Client: The target is a helix-turn-helix domain-containing protein from Actinomycetes.

Target sequence: MAYRHRPKYDDSVTDRLIGARAQYDREVAEHEERVAKTRRDWSAELASAIESGMSYEEIVQLVNVSHSSVARAMREFRKNAPTN

Starting antibody Fv, numbered sequentially along each chain: VH: DVQLQESGPSLVKPSQTLSLTCSVTGDFRRRSAWSWIRKFPGNRLEYMGYVNYDGSTYYNPSLKSRISITRDTSKNQYYLDLNSVTTEDTATYYCANILLDYWGQGTLVTVSA VL: DIVLTQSPATLSVTPGNSVSLSCRASQSVYEFLHWYQQKSHESPRLLIKFATELESGIPSRFSGSGSGTDFTLSINSVETEDFGMYFCQQRWTYPLTFGGGTKLEIK

Here is the predicted structure of the unmutated complex.
């Protein structure tokens, strides 16, 4: 006899807990997708600026971001660049 | 993908204008700028400049008074004119995209009396 | 103009051995340093972008390291098709400049 009856929890409490976690997971996923899209859009604009003749020095000075963040964004753009 | 080919004379006399054409074919999905680069005897590479999609240009200050880079959008052709050449302008000339990841085959231009 | 100094000017190696090629910039170019290979009668070929990123289609025996002013291109287990010229190139500021090159030749 390994188990005994455990106290029951009200179904409304367990249902609310399950629903709260589901909402949390959904909103985190939506937030992560919005951040990913913004990152892709930034990288695309950065690539367009370079392709239009701006130097990396000029970009860093114009938008006041670090050179490492610019390099990272260009690396990310290359990985996500359309293939045809 | 993108393909570039240089064309023009292989021999130019001193004081003349060196004129080259870059013909571009392939997928042009974005606004682009196109560059000219040259390689001297002894393997020194020099970035000469670019022309942007809107006709704006950048020229290396070492060449500013002598260089002109122009475009013909209808032909997908880009042109290099280098005025008042000397024997020191003898080099292999390349066109490339501004990112320098697509290059033409290069054309040797000799400047000789 | 940013001067890129490559050393050695010539590097002789037996295939199968590993080598390192140096590029030193006269001022910081941060990560905006690229490496090119040029074989006889060919156009330059991009190998490494942003100091360390291997270009698509380039064998994994090639790698890059460094930032700022000191950069290294490494070739692990050199193969016969690797002989030729190697150039570094900076894109931090215009005019874009190239190093003087290192010739990799068979020992």
């Amino acid at each position: 006899m390994a188990y005994r009856h455990r106290p029951k929890y009200d179904d409304s409490v367990t249902d609310r807990l399950i629903g709260a976690r589901a909402q949390y997971d959904r909103e985190v996923a939506e937030h992560e997708e919005r951040v990913a899209k913004t990152r892709r859009d930034w990288s695309a604009e950065l690539a367009s600026a370079i392709e239009s003749g701006m130097s990396y020095e000029e970009i860093v000075q114009l938008v006041n971001v670090s050179h490492s963040s610019v390099a990272r964004a260009m690396r990310e753009f290359r990985k996500n660049a359309p293939t045809n | 993908d993108v393909q570039l080919q240089e064309s023009g004379p292989s021999l130019v006399k001193p004081s003349q204008t060196l004129s080259l054409t870059c013909s571009v074919t392939g997928d042009f999905r974005r606004r682009s700028a196109w560059s000219w680069i040259r390689k001297f005897p002894g393997n020194r590479l020099e970035y000469m400049g670019y022309v942007n999609y809107d006709g704006s240009t950048y020229y290396n200050p070492s060449l500013k008074s002598r260089i002109s880079i122009t475009r013909d959008t209808s032909k997908n052709q880009y042109y290099l004119d280098l005025n008042s050449v000397t024997t020191e302008d003898t080099a292999t000339y390349y066109c490339a995209n501004i990112l320098l990841d697509y290059w033409g085959q290069g054309t040797l231009v000799t400047v000789s009396a | 103009d940013i001067v890129l100094t490559q050393s050695p000017a010539t590097l002789s190696v037996t295939p199968g051995n590993s080598v390192s090629l140096s590029c030193r910039a006269s001022q910081s170019v941060y990560e905006f340093l690229h490496w090119y290979q040029q074989k006889s009668h060919e156009s330059p070929r991009l190998l490494i972008k942003f100091a360390t990123e291997l270009e698509s289609g380039i064998p994994s025996r090639f790698s890059g390291s460094g930032s700022g002013t000191d950069f290294t291109l490494s070739i692990n287990s050199v193969e016969t098709e690797d002989f030729g010229m190697y150039f570094c190139q900076q894109r931090w500021t215009y005019p874009l400049t190239f190093g003087g090159g290192t010739k990799l030749e068979i020992k």

Consultant: Every structure and binding effect here, however plausible, is computed rather than measured.

Client: The first trial changes light-chain L:Tyr30 to Phe, L:Leu54 to Phe and L:Tyr94 to Val. L:Tyr30 rests on the target's His67, L:Tyr94 on its Ser55, and L:Leu54 has no steady contact.

Consultant: The variant ranks worse. L:Phe30 keeps His67 and L:Phe54 finds no partner, while L:Val94 only grazes Ser55, perhaps being too short.

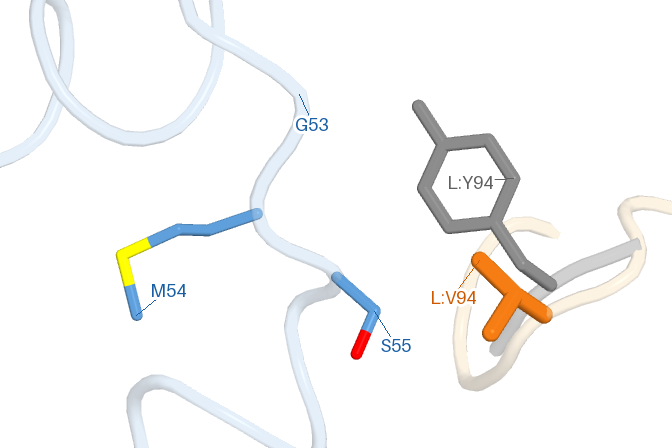
L:Tyr94 to Val near Gly53, Met54 and Ser55, with the old side chain gray, the new one orange and target residues blue. Each close-up shows one of several predicted models, with close polar atoms joined by dashes; a bond that most other predictions lack is treated as absent in the text.

Client: What about heavy-chain H:Arg29 to Asp and H:Arg30 to Lys, with L:Glu31 to Gln? The first arginine brushes Pro82, the second lacks a steady partner, and L:Glu31 hydrogen-bonds to His67 and touches Ala71.

Consultant: Computed binding goes down sharply, and no reliable pose emerges. Neutralizing the glutamate may weaken its bond to His67, but the charge reversal at H:29 could also matter.

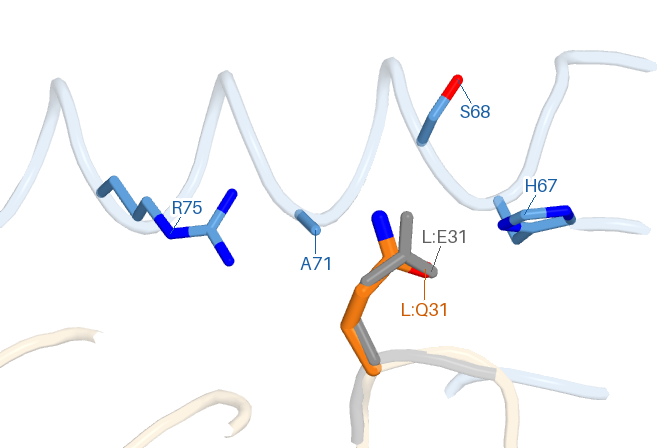
L:Glu31 to Gln, overlaid on the earlier pose near His67 and Ala71.

Client: Next come L:Glu31 to Ser, L:Phe32 to Trp, L:Phe50 to Ile and L:Glu53 to Lys. The glutamates meet His67 and Arg75, respectively. L:Phe32 lies against Tyr56, His67, Val70 and Ala71, and L:Phe50 against Tyr56, Met74 and Arg75.

Consultant: This ranks far lower, with no trustworthy placement. Reshaping both rings probably spoils their fit, and lysine could repel Arg75.

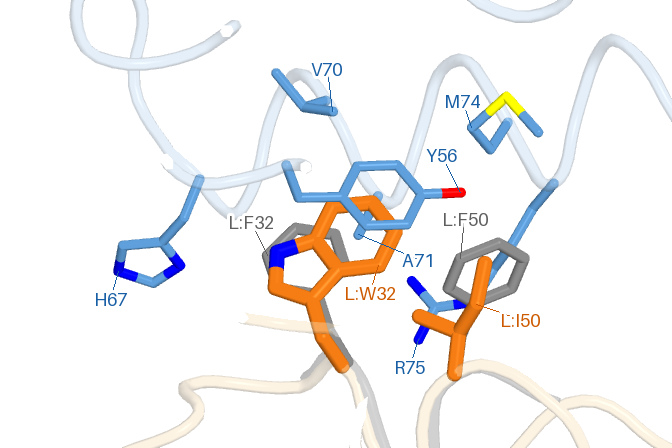
L:Phe32 to Trp and L:Phe50 to Ile, overlaid on the earlier pose near Tyr56, Val70 and Met74.

Client: And L:Glu53 to Phe, L:Arg91 to His and L:Tyr94 to His? These touch Arg75, Tyr56 and Ser55, respectively.

Consultant: The ranking is about the same, so the starting design stays. All three contacts survive. L:His94 adds a hydrogen bond to Gly53's backbone, but L:Phe50 loses its backbone bond to Arg75, so gains and losses may cancel.

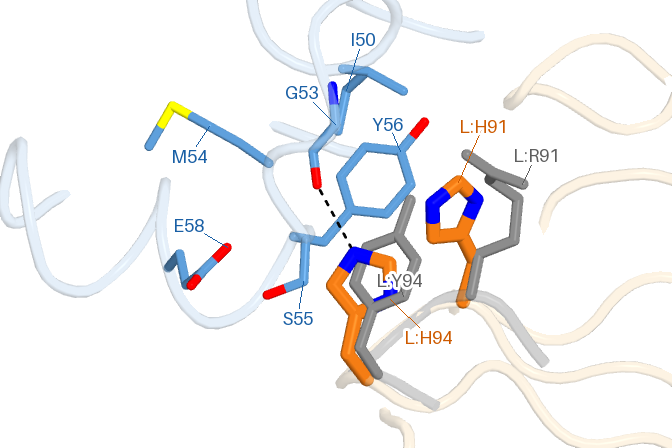
L:Tyr94 to His and L:Arg91 to His near Gly53, Ser55 and Tyr56.

Client: Suppose we change H:Leu99 to Thr and L:Thr52 to Asp. The leucine leans on Glu51, and L:Thr52 just reaches Arg75.

Consultant: That pair is predicted to boost binding and is carried forward. H:Thr99 only skims Ile50 and Glu51, while L:Asp52 forms a salt bridge with Arg75, as L:Glu53 now does. Charge pairing is a likely explanation, though neither edit is tested alone.

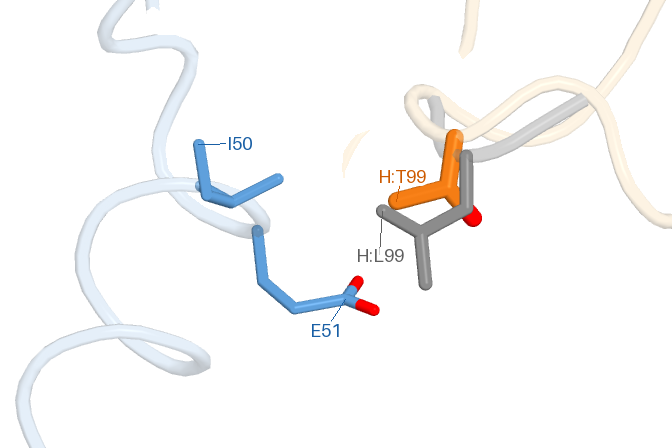
H:Leu99 to Thr near Ile50 and Glu51.

Client: From there, what about H:Thr99 to Val, L:Tyr30 to Phe and L:Tyr94 to Arg? The threonine skims Ile50 and Glu51, L:Tyr30 meets His67, and L:Tyr94 covers Gly53 and Ser55, now hydrogen-bonding to Gly53's backbone.

Consultant: It ranks lower than the best design so far. The first two keep their contacts, while L:Arg94 trades the ring's contacts for a salt bridge with Glu58. A ring may suit this loop better, although both setbacks at L:94 also include L:Tyr30 to Phe.

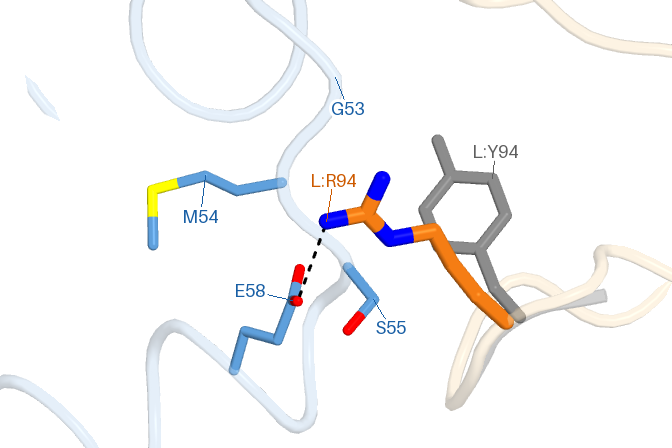
L:Tyr94 to Arg near Gly53, Ser55 and Glu58.

Client: Take L:Lys49 to Tyr, L:Phe50 to Tyr, L:Arg91 to Ile and L:Thr93 to Tyr. The lysine sits against like-charged Arg78, L:Phe50 spans Tyr56, Met74, Arg75 and Arg78, L:Arg91 touches Tyr56, and L:Thr93 hydrogen-bonds to Glu57.

Consultant: We expect a weaker binder. The antibody settles differently, with L:Tyr50 on Arg72, L:Ile91 at Ser66 and Ser68, L:Tyr93 on Asn64 and Val65, and L:Tyr49 unengaged. The added bulk may not fit the original site.

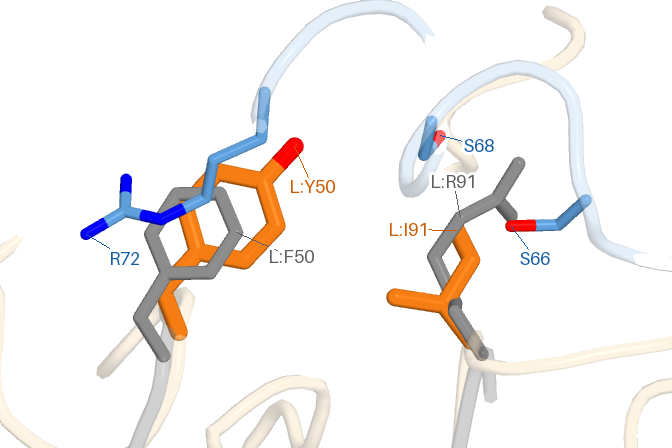
L:Phe50 to Tyr and L:Arg91 to Ile near Ser66, Ser68 and Arg72, with the old binder overlaid on the new pose.

Client: How do H:Tyr50 to Arg, H:Ile98 to Met, L:Tyr30 to Arg and L:Trp92 to Phe fare? Both heavy-chain residues touch Gly53, H:Ile98 also meets Glu51, and L:Tyr30 meets His67. L:Trp92 covers Tyr56, Glu57 and Val60, with a backbone bond to Glu57.

Consultant: They rank much worse, and the pose is too uncertain to read. Removing two rings and shrinking a third plausibly costs too much packing.

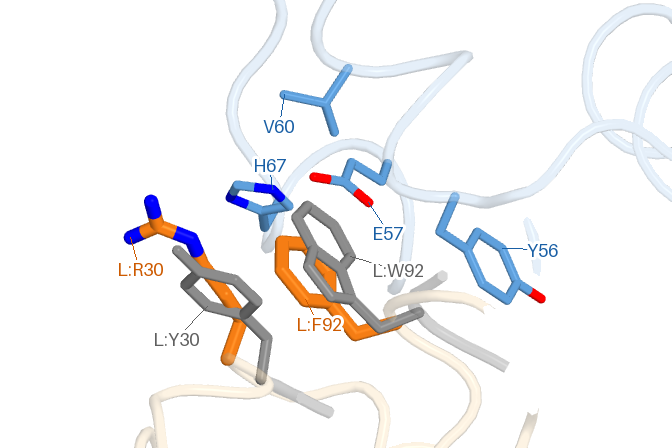
L:Trp92 to Phe and L:Tyr30 to Arg near Tyr56, Glu57, Val60 and His67.

Client: Consider H:Tyr102 to Val, L:Glu31 to Tyr and L:Thr93 to Tyr. H:Tyr102 grazes Asn84, while the other two hydrogen-bond to His67 and Glu57, respectively.

Consultant: These edits are predicted to diminish binding greatly. H:Val102 loses contact, L:Tyr31 merely brushes Ala71 and Arg75, and L:Tyr93 touches Glu57 without bonding. The bulky rings probably cannot reproduce the original hydrogen-bond geometry.

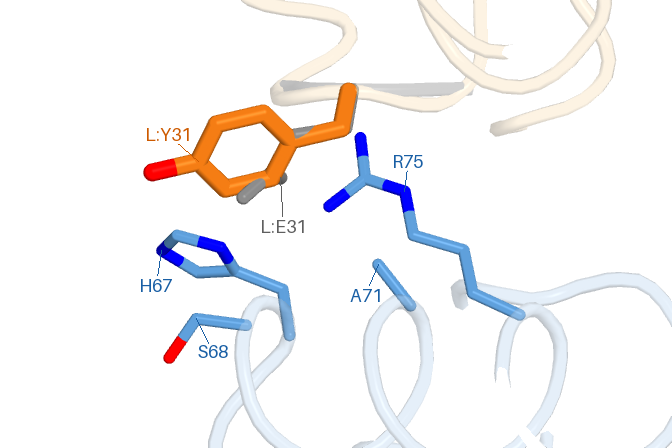
L:Glu31 to Tyr near His67, Ala71 and Arg75.

Client: What of H:Tyr50 to Leu, H:Asn52 to Lys, L:Tyr30 to Gln and L:Trp92 to Arg? H:Asn52 bonds to Ser52's backbone, and the rings rest on Gly53, His67 and the Tyr56 patch, respectively.

Consultant: Computed binding goes down steeply, without a dependable pose. The same three aromatic positions change again, suggesting that flexible chains replace their flat surfaces poorly.

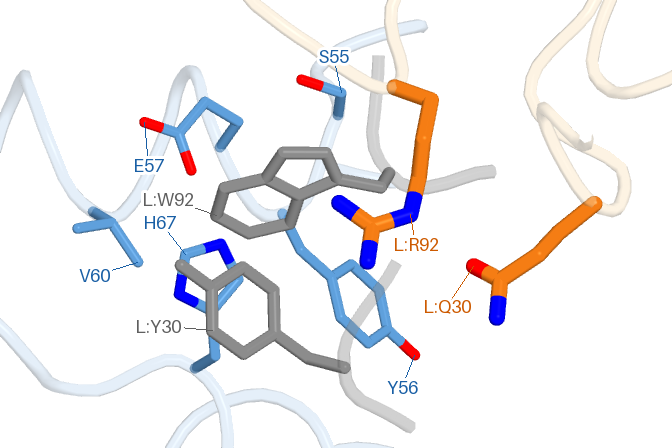
L:Trp92 to Arg and L:Tyr30 to Gln near Tyr56, Val60 and His67.

Client: Now H:Ser32 to Ile, H:Tyr53 to Gln, L:Glu53 to Phe and L:Arg91 to Ala. The serine has no steady contact, H:Tyr53 grazes Ser52, L:Glu53 forms salt bridges with Arg75 and Arg78, and L:Arg91 touches Tyr56.

Consultant: This ranks higher and becomes the best design so far. Neither new heavy-chain residue makes steady contact. L:Phe53 lies along Arg75, Arg78 and Lys79, L:Ala91 keeps Tyr56, and H:Asp101 gains a salt bridge with Arg78. A ring can suit those long basic side chains, but the same edit appeared in a trial that ranked about level, so its companions may matter.

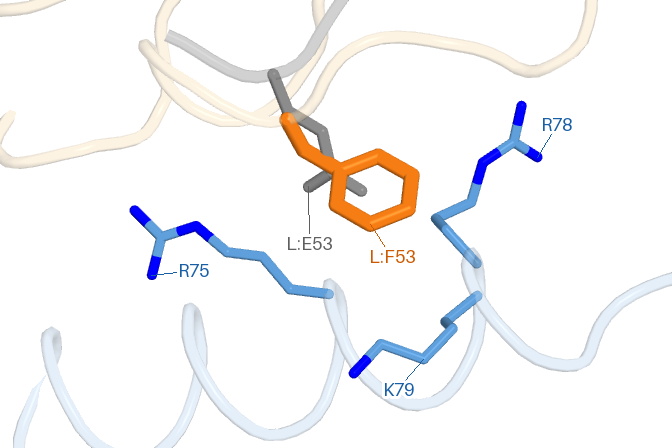
L:Glu53 to Phe near Arg75, Arg78 and Lys79.

Client: On that design, what about H:Phe28 to Ser, H:Tyr50 to Trp and H:Asn52 to Arg? The phenylalanine has no steady partner, and the others hydrogen-bond to the backbones of Gly53 and Ser52, respectively.

Consultant: The result is expected to be a stronger binder, and all three are kept. H:Ser28 bonds to Asn84, H:Trp50 rests on Gly53 without the old bond, and H:Arg52 both bonds to and lies against Ser52. A salt bridge to Glu51 passes from H:Arg30 to H:Arg29. Broader coverage may help, since glycine leaves backbone exposed for a large ring.

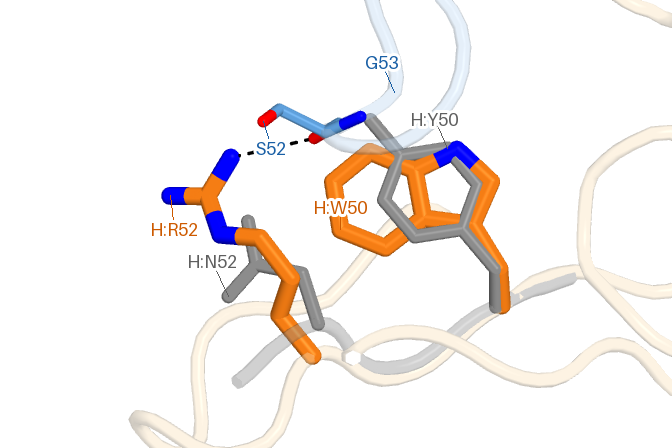
H:Tyr50 to Trp and H:Asn52 to Arg near Ser52 and Gly53.

Client: And H:Arg31 to Lys with L:Phe50 to Asn? The arginine bonds to Asn84's backbone, while L:Phe50 contacts Tyr56, Met74 and Arg75.

Consultant: Together they rank far worse. H:Lys31 loses its partner, L:Asn50 scarcely reaches Tyr56 and Met74, and H:Arg29's salt bridge disappears. A small polar side chain probably leaves that hydrophobic patch poorly covered.

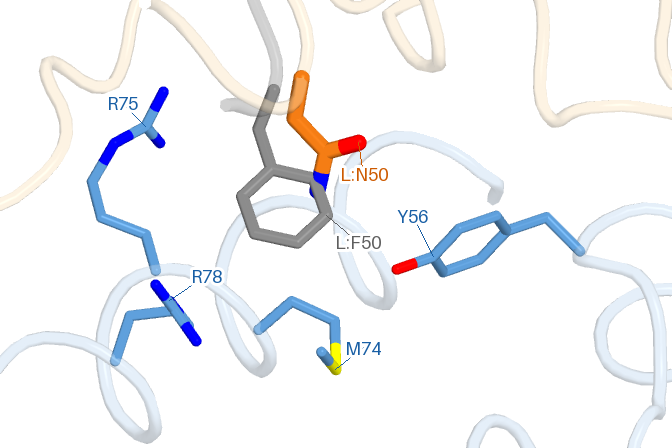
L:Phe50 to Asn near Tyr56, Met74 and Arg75.

Client: Then there are H:Arg52 to Thr, H:Asp101 to Tyr and L:Trp92 to Tyr. These currently bond to Ser52, pair with Arg78, and cover Tyr56, Glu57 and Val60, respectively.

Consultant: Predicted binding goes down a long way. H:Thr52 touches Ser52 without bonding, H:Tyr101 loses Arg78, and L:Tyr92 gives up Val60 while bonding to His67, which L:Glu31 releases. The new bonds apparently cannot offset the lost charge pairing and packing.

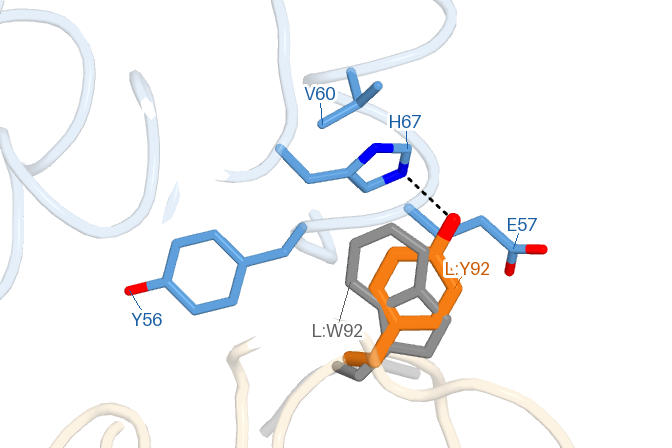
L:Trp92 to Tyr near Tyr56, Glu57, Val60 and His67.

Client: What happens with H:Arg29 to Tyr, L:Phe32 to Trp and L:Trp92 to Val? The arginine pairs with Glu51, L:Phe32 meets Tyr56, His67, Val70 and Ala71, and L:Trp92 covers its Tyr56 patch.

Consultant: The design ranks much lower. H:Tyr29 touches Pro82 instead, L:Trp32 loses His67, and L:Val92 retains only the backbone bond to Glu57. Neighboring hydrogen bonds to His67 and Glu57 vanish too, suggesting that the original rings help position them.

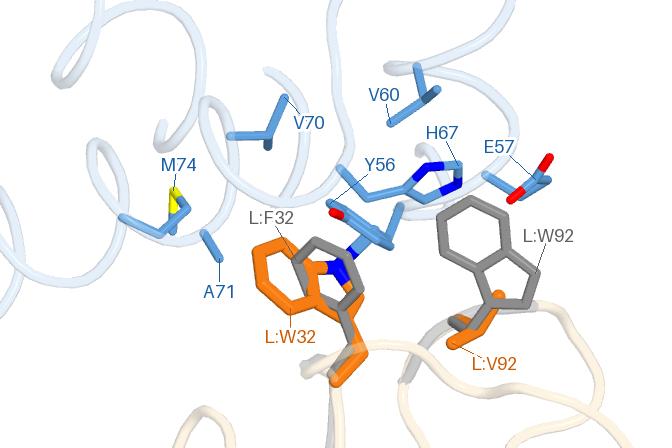
L:Phe32 to Trp and L:Trp92 to Val near Tyr56, Val60, His67 and Val70.

Client: Which design is best overall?

Consultant: The one from the H:Phe28, H:Tyr50 and H:Asn52 trial, which also carries the two earlier accepted sets of edits. It ranks far better than the start, with a confidently predicted interface.

Its sequence is: VH: DVQLQESGPSLVKPSQTLSLTCSVTGDSRRRIAWSWIRKFPGNRLEYMGWVRQDGSTYYNPSLKSRISITRDTSKNQYYLDLNSVTTEDTATYYCANITLDYWGQGTLVTVSA VL: DIVLTQSPATLSVTPGNSVSLSCRASQSVYEFLHWYQQKSHESPRLLIKFADFLESGIPSRFSGSGSGTDFTLSINSVETEDFGMYFCQQAWTYPLTFGGGTKLEIK

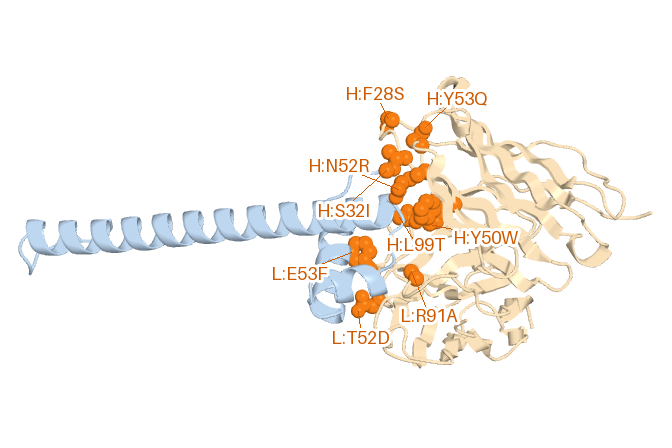
The final complex, with the target pale blue, the binder pale orange and side chains that differ from the start as orange spheres.

Client: So what does this target want?

Consultant: The predictions favor an aromatic core of L:Phe32, L:Phe50 and L:Trp92 around the target's Tyr56, Val60, Val70 and Met74. Beside it, they favor L:Tyr30 and L:Glu31 at His67, and a small hydrogen-bonding L:Thr93 at Glu57.

Arg75 and Arg78 suit acids at L:52, L:55 and H:101, with room for a ring at L:53. Glu51 suits H:Arg29, Ser52 suits H:Arg52, and the Gly53 loop suits rings at H:50 and L:94. Polar H:Ser28 and H:Arg31 reach Asn84.

Because the edits came in groups, individual preferences remain inferences. Still, the predictions argue against resizing the core rings, replacing L:Glu31, putting tyrosine at L:93, or giving up the salt bridges from H:Arg29 and H:Asp101.